# Reading an antibody interface on an XRE-family regulator

The surface at stake is a mixed one: helices that present leucines, methionines and small residues, bordered by proline-rich loops and dotted with acidic side chains. It belongs to an XRE family transcriptional regulator from Rhizobiaceae, and the binder covering it is an antibody Fv, a heavy-chain and a light-chain variable domain. Both the structures and the verdicts on each change are computed, read from a model's confidence in the predicted interface; nothing here was measured.

Target sequence: MSMTTPILHEVTKVSATQDVDVYIVNVDLTDMNGERYVCDYCSRPDDSFGLNPIIRAWLTDNPDFPIDPYVPPAEPTAEELRAMMPPISPRQLRLALVRNGHSLASVDAAISALPDGQEKEESQIAWEYGTSFERLSPTLQAVAGALQMAPESVDVMWSQALAI

Starting binder: VH: EVQLVESGGGLVQPGGSLRLSCAASGFTLSYYLMHWVRQAPGKGLEWVASILRDAGYIYYADSVKGRFTISADTSKNTAYLQMNSLRAEDTAVYYCARDYVLIMYYWGQGTLVTVSS VL: DIQMTQSPSSLSASVGDRVTITCRASQRIESGFFLAWYQQKPGKAPKLLIYSANRLQSGVPSRFSGSRSGTDFTLTISSLQPEDFATYYCQQTFLPSSITFGQGTKVEIK

Folding the sequences together gives this model.
Amino acid sequence: MSMTTPILHEVTKVSATQDVDVYIVNVDLTDMNGERYVCDYCSRPDDSFGLNPIIRAWLTDNPDFPIDPYVPPAEPTAEELRAMMPPISPRQLRLALVRNGHSLASVDAAISALPDGQEKEESQIAWEYGTSFERLSPTLQAVAGALQMAPESVDVMWSQALAI
Amino acid sequence: EVQLVESGGGLVQPGGSLRLSCAASGFTLSYYLMHWVRQAPGKGLEWVASILRDAGYIYYADSVKGRFTISADTSKNTAYLQMNSLRAEDTAVYYCARDYVLIMYYWGQGTLVTVSS
Amino acid sequence: DIQMTQSPSSLSASVGDRVTITCRASQRIESGFFLAWYQQKPGKAPKLLIYSANRLQSGVPSRFSGSRSGTDFTLTISSLQPEDFATYYCQQTFLPSSITFGQGTKVEIK
């Protein structure tokens, strides 16, 4: 198997990272196997392997190339985190609501107060016949709203329910 | 910007009492699950207590039930840990932390409690 | 309660080494959602590194990664840097009435 000399054809973007002197470099290159592709390469100053030396040489030779500033990843929204919570069973949900002081009659009233139509009927079916509940289900959101439960309170109740 | 500052640590004799405070800024404390976590010298982290003030949820580790009381004062945006019947094994740095969807995201600097004769 | 057994309790490594720390739950946890990793330096508060088993907290370098396989959880540092010498803790938050941490792994200079 012959190794080929890697070729750096183009750099289109250089982005800073949180680490000093570490960059994400968008490159068009031919690698040691002779394959050509475009990728984002994480270039570290202390890496002497693979494609990094040719990328570091390019960075040294092109000091005026614009470097996009580091932008930290956004913190996840509460909704994104809640979407990742595991589902609970109908028994778990009913027990958790009761143990947190909410009667099943008040839940039935909350569902009955929804606007008439398909969404109300689907919530009634989900409540009576559903086999699992997602943290962000429309039925749960409607019930929690009607019971004046803050989303943070529902998060704690969800964790309690999962332990039942 | 979220900040948590613990205070009230110190030296206390066994059987004594102490109240820790966790002053919060950058958010309304009563809306979030707040935790106390302690670390004995040279040891690991141990959860102690949690409060979600507006929902009335309060939880304690078995090692402190009946001796410690967690509370919050919305007018001062401050959580408290009242520690009674203190023992040598309660010696630790006490941290407060703010929860975010069941994750301890933000931590204070800690306050040292030493229980020694 | 769910006990978190962390291994090794300590390790020595050189700058540039790949480091793997394992945490084992005493029971199956419903999802990776309830699993976090923290870094703690002497005299400092713990710092969240990883939440939901494999998600990096904002501002954490990409050399950190996490994974889950059944009851086993791993934290990996792909190329150890001088600032990474610290103690690392896993945590499960599944049971709010009984939140538990691993006993810690101290990473030291070889």

Residues are numbered sequentially along each chain. In the starting model, heavy-chain Y100 and its CDR-H3 neighbors sat over the target's A78 and L81, while CDR-H2 reached N100, S153, V156 and Q160. Light-chain F33 and F34 covered M84, M85, P86 and L162, and F94 lay by S159, L162 and A163. Each variant below is compared with the incumbent, the best design up to that point.

## Light-chain S31G and S52E

Two light-chain replacements came first. S31, in CDR-L1, packed against the target's P86; S52, near CDR-L2, made only slight contact with M84. Together, G31 and E52 brought a large predicted loss, and the incumbent stayed. The model no longer placed the binder reliably, so there are no new contacts to read. One plausible reason is that a charged glutamate suits the nonpolar M84 poorly.

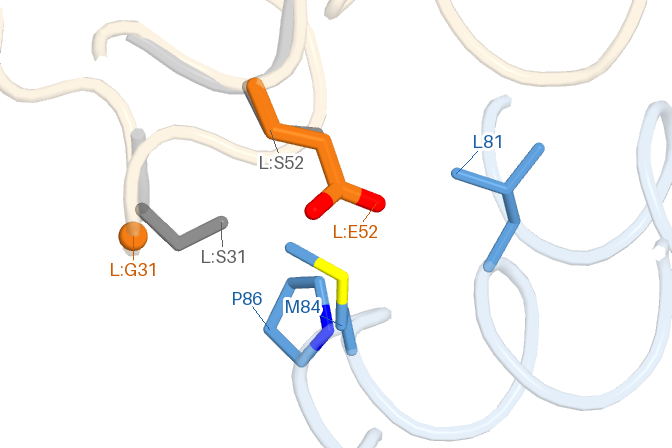
Light-chain S31G and S52E laid onto the earlier design's pose, with old side chains in gray, new ones in orange and target residues L81, M84 and P86 in blue. Each close-up shows one of several predicted models, with close polar atoms joined by dashes; a bond that most other predictions lack is treated as absent in the text.

## Heavy-chain L52V and Y100M

L52, in CDR-H2, packed on the target's E152 and S153. Y100, in CDR-H3, packed on A78 and L81, and its side chain hydrogen-bonded to the backbone of P76 and A78. With V52 and M100 in place, the modelled interface deteriorated sharply, so neither was carried forward. V52 kept E152 but lost S153. M100 still covered A78 and L81 and added T77, yet the hydrogen bonds were gone. Methionine's side chain cannot replace them, which probably contributed to the loss.

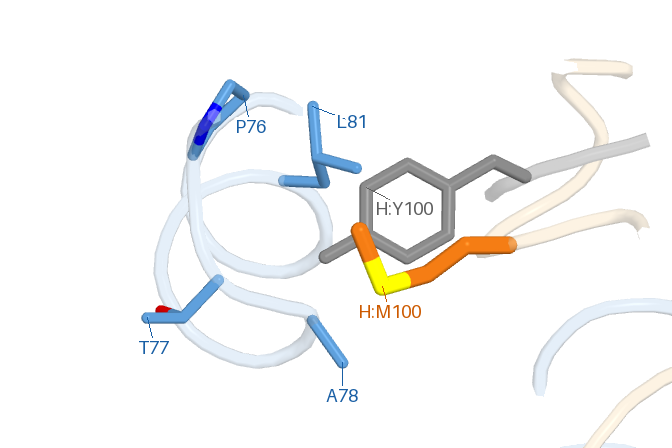
Heavy-chain Y100M beside target residues P76, T77, A78 and L81.

## Heavy-chain R53P and light-chain R55K

R53, in CDR-H2, had no steady contact with the target. Light-chain R55, in CDR-L2, packed on M84. This pair outperformed the incumbent in silico and replaced it, so P53 and K55 were carried forward. P53 also lacked a steady contact, and K55 touched M84 only lightly. Elsewhere, light-chain E83 gained a salt bridge with the target's R44, while light-chain contacts with Q18 and D19 disappeared. These contacts do not explain the predicted gain.

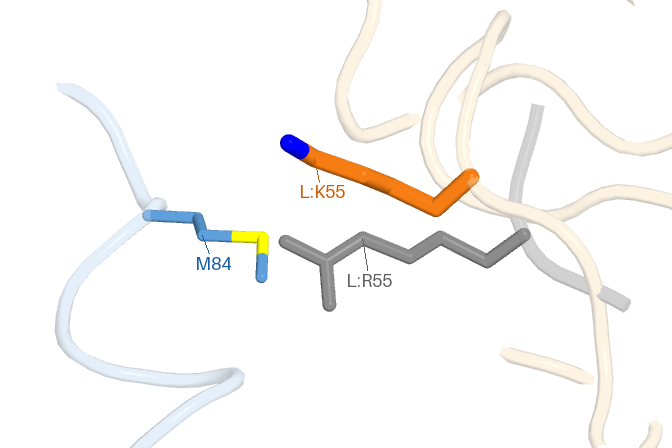
Light-chain R55K beside target residue M84.

## Heavy-chain Y105F and light-chain L95I

Y105, in CDR-H3, packed on the target's E75, and L95, in CDR-L3, lightly touched A163. Swapping in F105 and I95 left predicted affinity about where it was, and the incumbent was kept. F105 lost its steady contact with E75, while I95 lightly touched S159 instead. Light-chain Q57 picked up a hydrogen bond to E75, and light-chain E83 gave up its salt bridge with R44. Gains and losses of this kind may simply have offset one another.

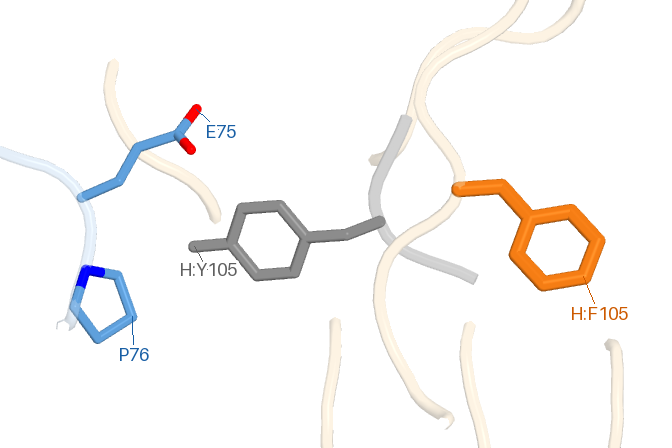
Heavy-chain Y105F beside target residues E75 and P76.

## Heavy-chain Y59N, light-chain S31D and F94Y

Heavy-chain Y59 hydrogen-bonded to the target's Q160. Light-chain S31 packed on P86, while F94 packed on L162 and A163 and made a backbone hydrogen bond to S159. The triple variant underperformed the incumbent in silico and was set aside. D31 still packed on P86. Y94 kept the S159 bond and L162, gained a hydrogen bond to the backbone of L162, and lost A163. N59 made no steady contact, and heavy-chain Y57 lost its contacts with N100. Asparagine is much smaller than tyrosine, so a shortfall at position 59 is a reasonable suspect, though the three changes were not separated.

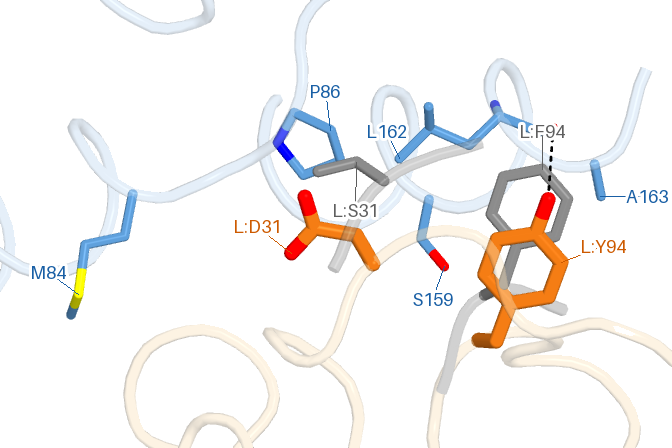
Light-chain S31D and F94Y beside target residues M84, P86, S159, L162 and A163.

## Heavy-chain D54E and light-chain S31L

D54, in CDR-H2, lay lightly against the target's Q148, A150 and S153; light-chain S31 again packed on P86. For E54 with L31, the model foresaw a large loss, and the incumbent survived. No dependable pose emerged, so the contacts cannot say why. Glutamate keeps the charge of aspartate but is longer, and leucine is far bulkier than serine; either difference in size might have mattered.

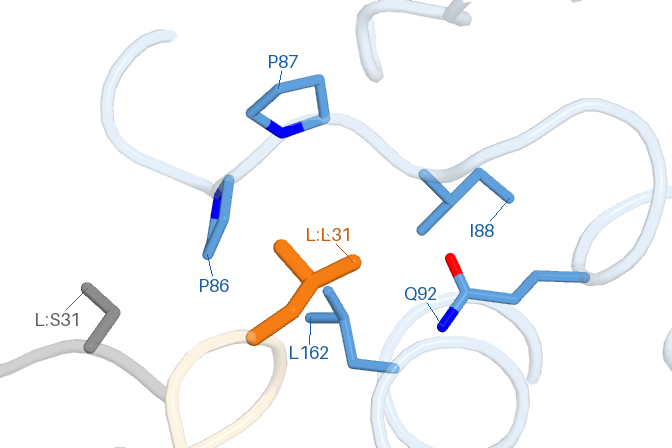
Light-chain S31L laid onto the earlier design's pose, with target residues P86, P87, I88, Q92 and L162.

## Heavy-chain D54M and Y100L

Here the same D54 was replaced by methionine, and Y100, with its packing on A78 and L81 and its hydrogen bonds to the backbone of P76 and A78, by leucine. Predicted affinity fell steeply, and the incumbent again held. The interface could not be placed with confidence. Leucine, like methionine, cannot supply tyrosine's side-chain hydrogen bonds, a likely part of the problem, although the change at D54 clouds the reading.

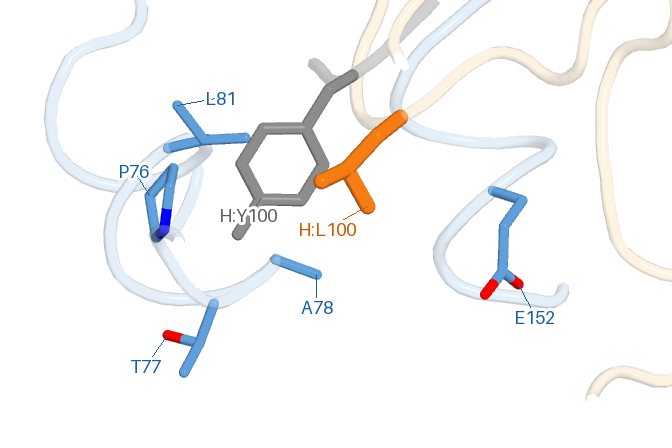
Heavy-chain Y100L with target residues P76, T77, A78, L81 and E152.

## Light-chain F33N, F34M and F94Y

This variant altered three light-chain aromatics at once. F33 packed on the target's M84 and M85, F34 on P86 and L162, and F94 on L162 and A163, with its backbone bond to S159. The result was a severe predicted loss, and all three phenylalanines stayed. No trustworthy arrangement was modelled. Polar asparagine is a poor match for a pair of methionines, which may account for some of the damage, but the replacements cannot be ranked against one another.

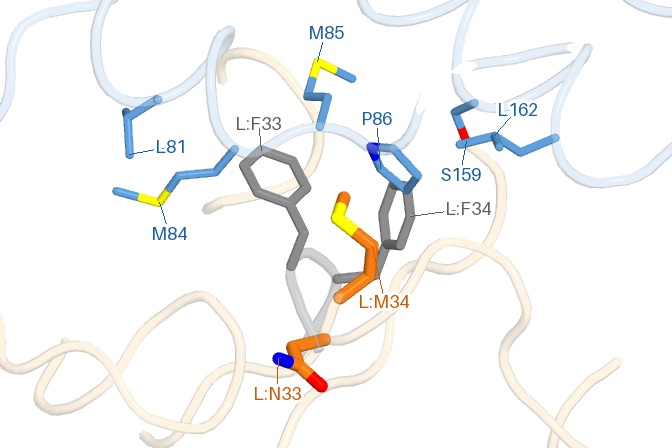
Light-chain F33N and F34M laid onto the earlier design's pose, with target residues L81, M84, M85, P86, S159 and L162.

## Heavy-chain L52I and light-chain S31N

In the incumbent, heavy-chain L52 packed on the target's S153, and light-chain S31 on P86. I52 and N31 together made the modelled interface much worse, leaving the incumbent in place. Again there was no reliable pose. Isoleucine is as nonpolar as leucine and asparagine is only moderately larger than serine, so the size of this loss remains unexplained.

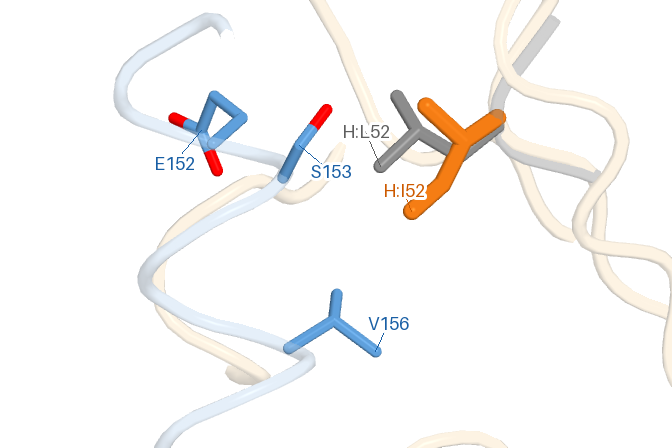
Heavy-chain L52I laid onto the earlier design's pose, with target residues E152, S153 and V156.

## Heavy-chain D99T, light-chain Q57A and F94W

D99, in CDR-H3, held its negative charge close to that of the target's E152. Light-chain Q57 lightly touched E75, and F94 had its packing on L162 and A163 plus the backbone bond to S159. The trio earned a predicted gain and became the incumbent. T99 hydrogen-bonded to E152, A57 had no steady contact, and W94 packed on L162 but lost the other two partners. Heavy-chain Y31 now packed on A150, L33 on V156, and D54 hydrogen-bonded to the backbone of A150. Relief of the repulsion between D99 and E152 is the simplest explanation, but the three changes were never tested apart.

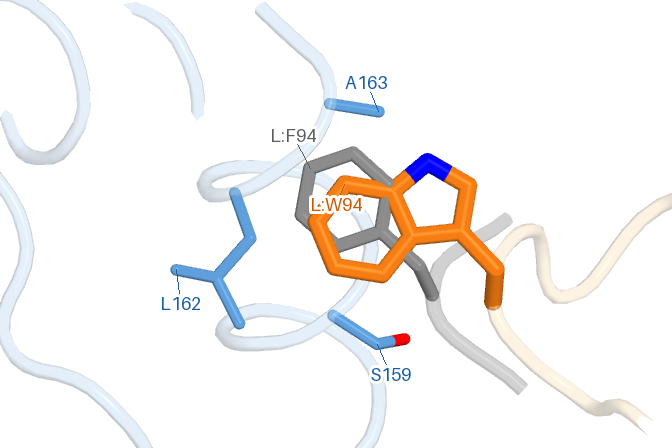
Light-chain F94W beside target residues S159, L162 and A163.

## Heavy-chain L52P and I103L

L52 packed on the target's S153, and I103, in CDR-H3, on L81. Replacing them with P52 and L103 produced no clear predicted change, and the incumbent was retained. L103 still packed on L81, as expected of a similar nonpolar side chain. P52 only grazed V156, but neighboring P53 took up S153 and heavy-chain L102 reached M85. Against that, Y31 lost A150, and hydrogen bonds from D54 and Y57 vanished. The exchange may have been roughly even.

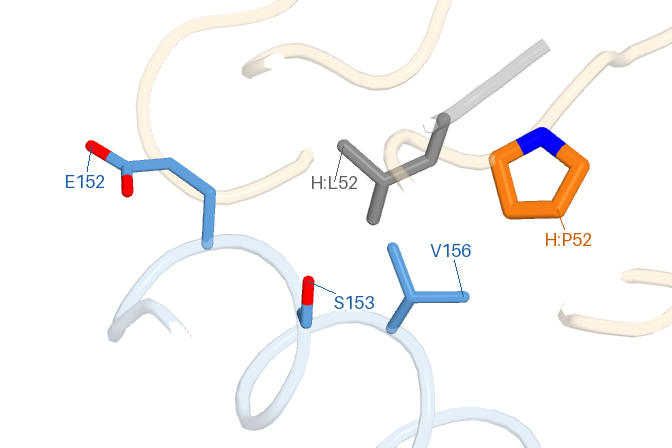
Heavy-chain L52P beside target residues E152, S153 and V156.

## Heavy-chain Y31V and L102H

Y31, in CDR-H1, packed on the target's A150; L102, in CDR-H3, packed on D155 and V156. In silico, V31 with H102 fell short of the incumbent, which was kept. V31 still packed on A150. H102 formed a hydrogen bond to the backbone of D155 but lost V156, and D54 lost its hydrogen bonds to A150 and S153. A likely reason is that polar histidine is a weaker partner for V156 than leucine.

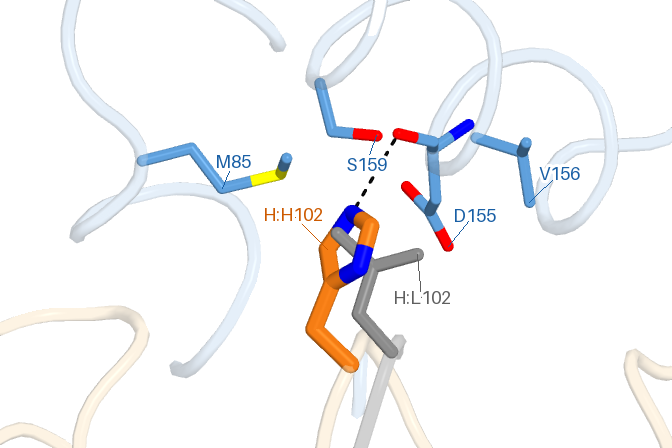
Heavy-chain L102H beside target residues M85, D155, V156 and S159.

## Heavy-chain V101F and Y105R

V101, in CDR-H3, packed on the target's A78, L81 and R82 and made a backbone hydrogen bond to E152. Y105 packed on E75. F101 and R105 together caused a large predicted loss, and the incumbent remained. The model offered no settled pose. Phenylalanine is much larger than valine and may not have fitted. Arginine's charge is opposite to E75's, yet that potential attraction did not rescue the variant.

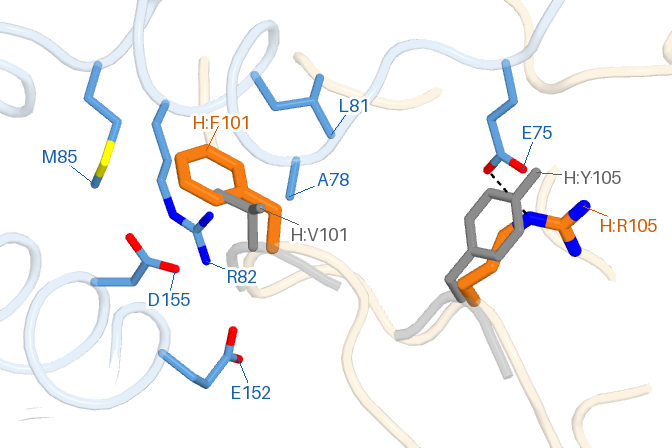
Heavy-chain V101F and Y105R with target residues E75, A78, L81, R82, M85, E152 and D155.

## Heavy-chain Y57F and light-chain K55R

Heavy-chain Y57, in CDR-H2, packed on the target's N100, S153 and V156 and hydrogen-bonded to N100. Light-chain K55 packed on M84. With F57 and R55, the modelled interface improved, and the pair was adopted. F57 kept all three packing partners without the hydrogen bond, and R55 still packed on M84. Hydrogen bonds from D54 and T99 were also lost. Phenylalanine preserves the aromatic surface, which may be what counts here, but the contacts do not show where the gain came from.

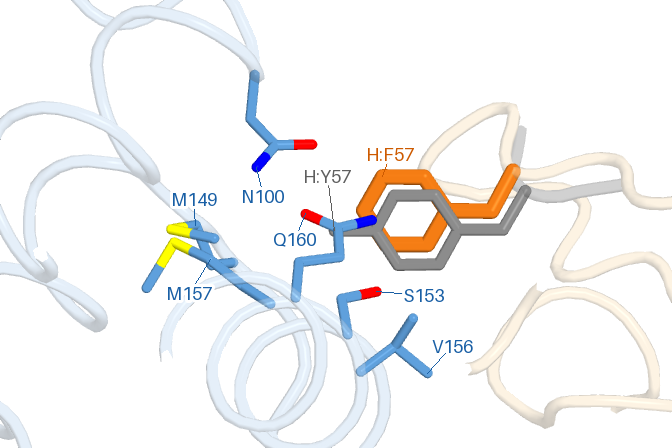
Heavy-chain Y57F beside target residues N100, M149, S153, V156, M157 and Q160.

## The final design

The last variant was the best of the run, with a large predicted gain over the starting binder. It differs by heavy-chain R53P, Y57F and D99T and light-chain Q57A and F94W; light-chain position 55 is arginine again.

Final binder: VH: EVQLVESGGGLVQPGGSLRLSCAASGFTLSYYLMHWVRQAPGKGLEWVASILPDAGFIYYADSVKGRFTISADTSKNTAYLQMNSLRAEDTAVYYCARTYVLIMYYWGQGTLVTVSS VL: DIQMTQSPSSLSASVGDRVTITCRASQRIESGFFLAWYQQKPGKAPKLLIYSANRLASGVPSRFSGSRSGTDFTLTISSLQPEDFATYYCQQTWLPSSITFGQGTKVEIK

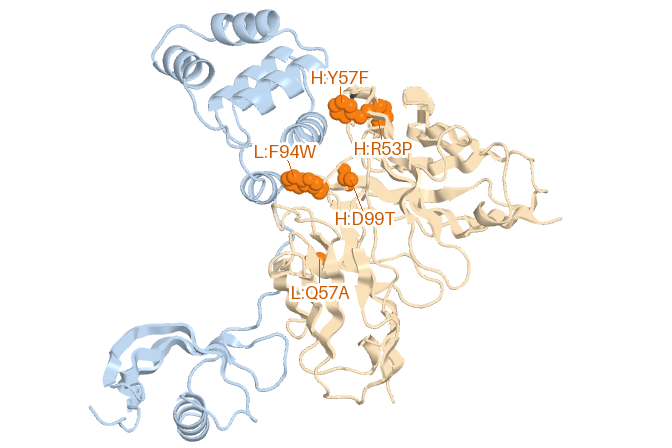
The whole final complex, with the target in pale blue, the binder in pale orange and the side chains that differ from the start as orange spheres.

## What this target wants from a binder

The predictions favor a nonpolar, largely aromatic interface with a few well-placed polar groups. At its center, heavy-chain position 100 calls for tyrosine, which both packs on A78 and L81 and hydrogen-bonds to the backbone of P76 and A78. Methionine and leucine there both came with large predicted losses, though always beside a second change. Next to it, V101 is best left small, and L102 nonpolar against V156. Position 103 appears to accept either isoleucine or leucine over L81.

In CDR-H2, an aromatic at position 57 serves N100, S153 and V156, and its hydroxyl seems dispensable. Y59 is worth keeping for Q160. Position 52 is less clear: valine and isoleucine appeared in heavily penalized variants, but proline in a neutral one. Near E152, avoid a negative charge at heavy-chain position 99; threonine is the better-supported choice.

On the light chain, keep F33 and F34 over the methionines, P86 and L162. Tryptophan at position 94 came with a gain and tyrosine only with losses, always in company. S31 is safest unchanged, since glycine, aspartate, leucine and asparagine all featured in losing variants, none of them tested alone. Arginine and lysine at position 55 each arrived with a gain, so the run does not choose between them.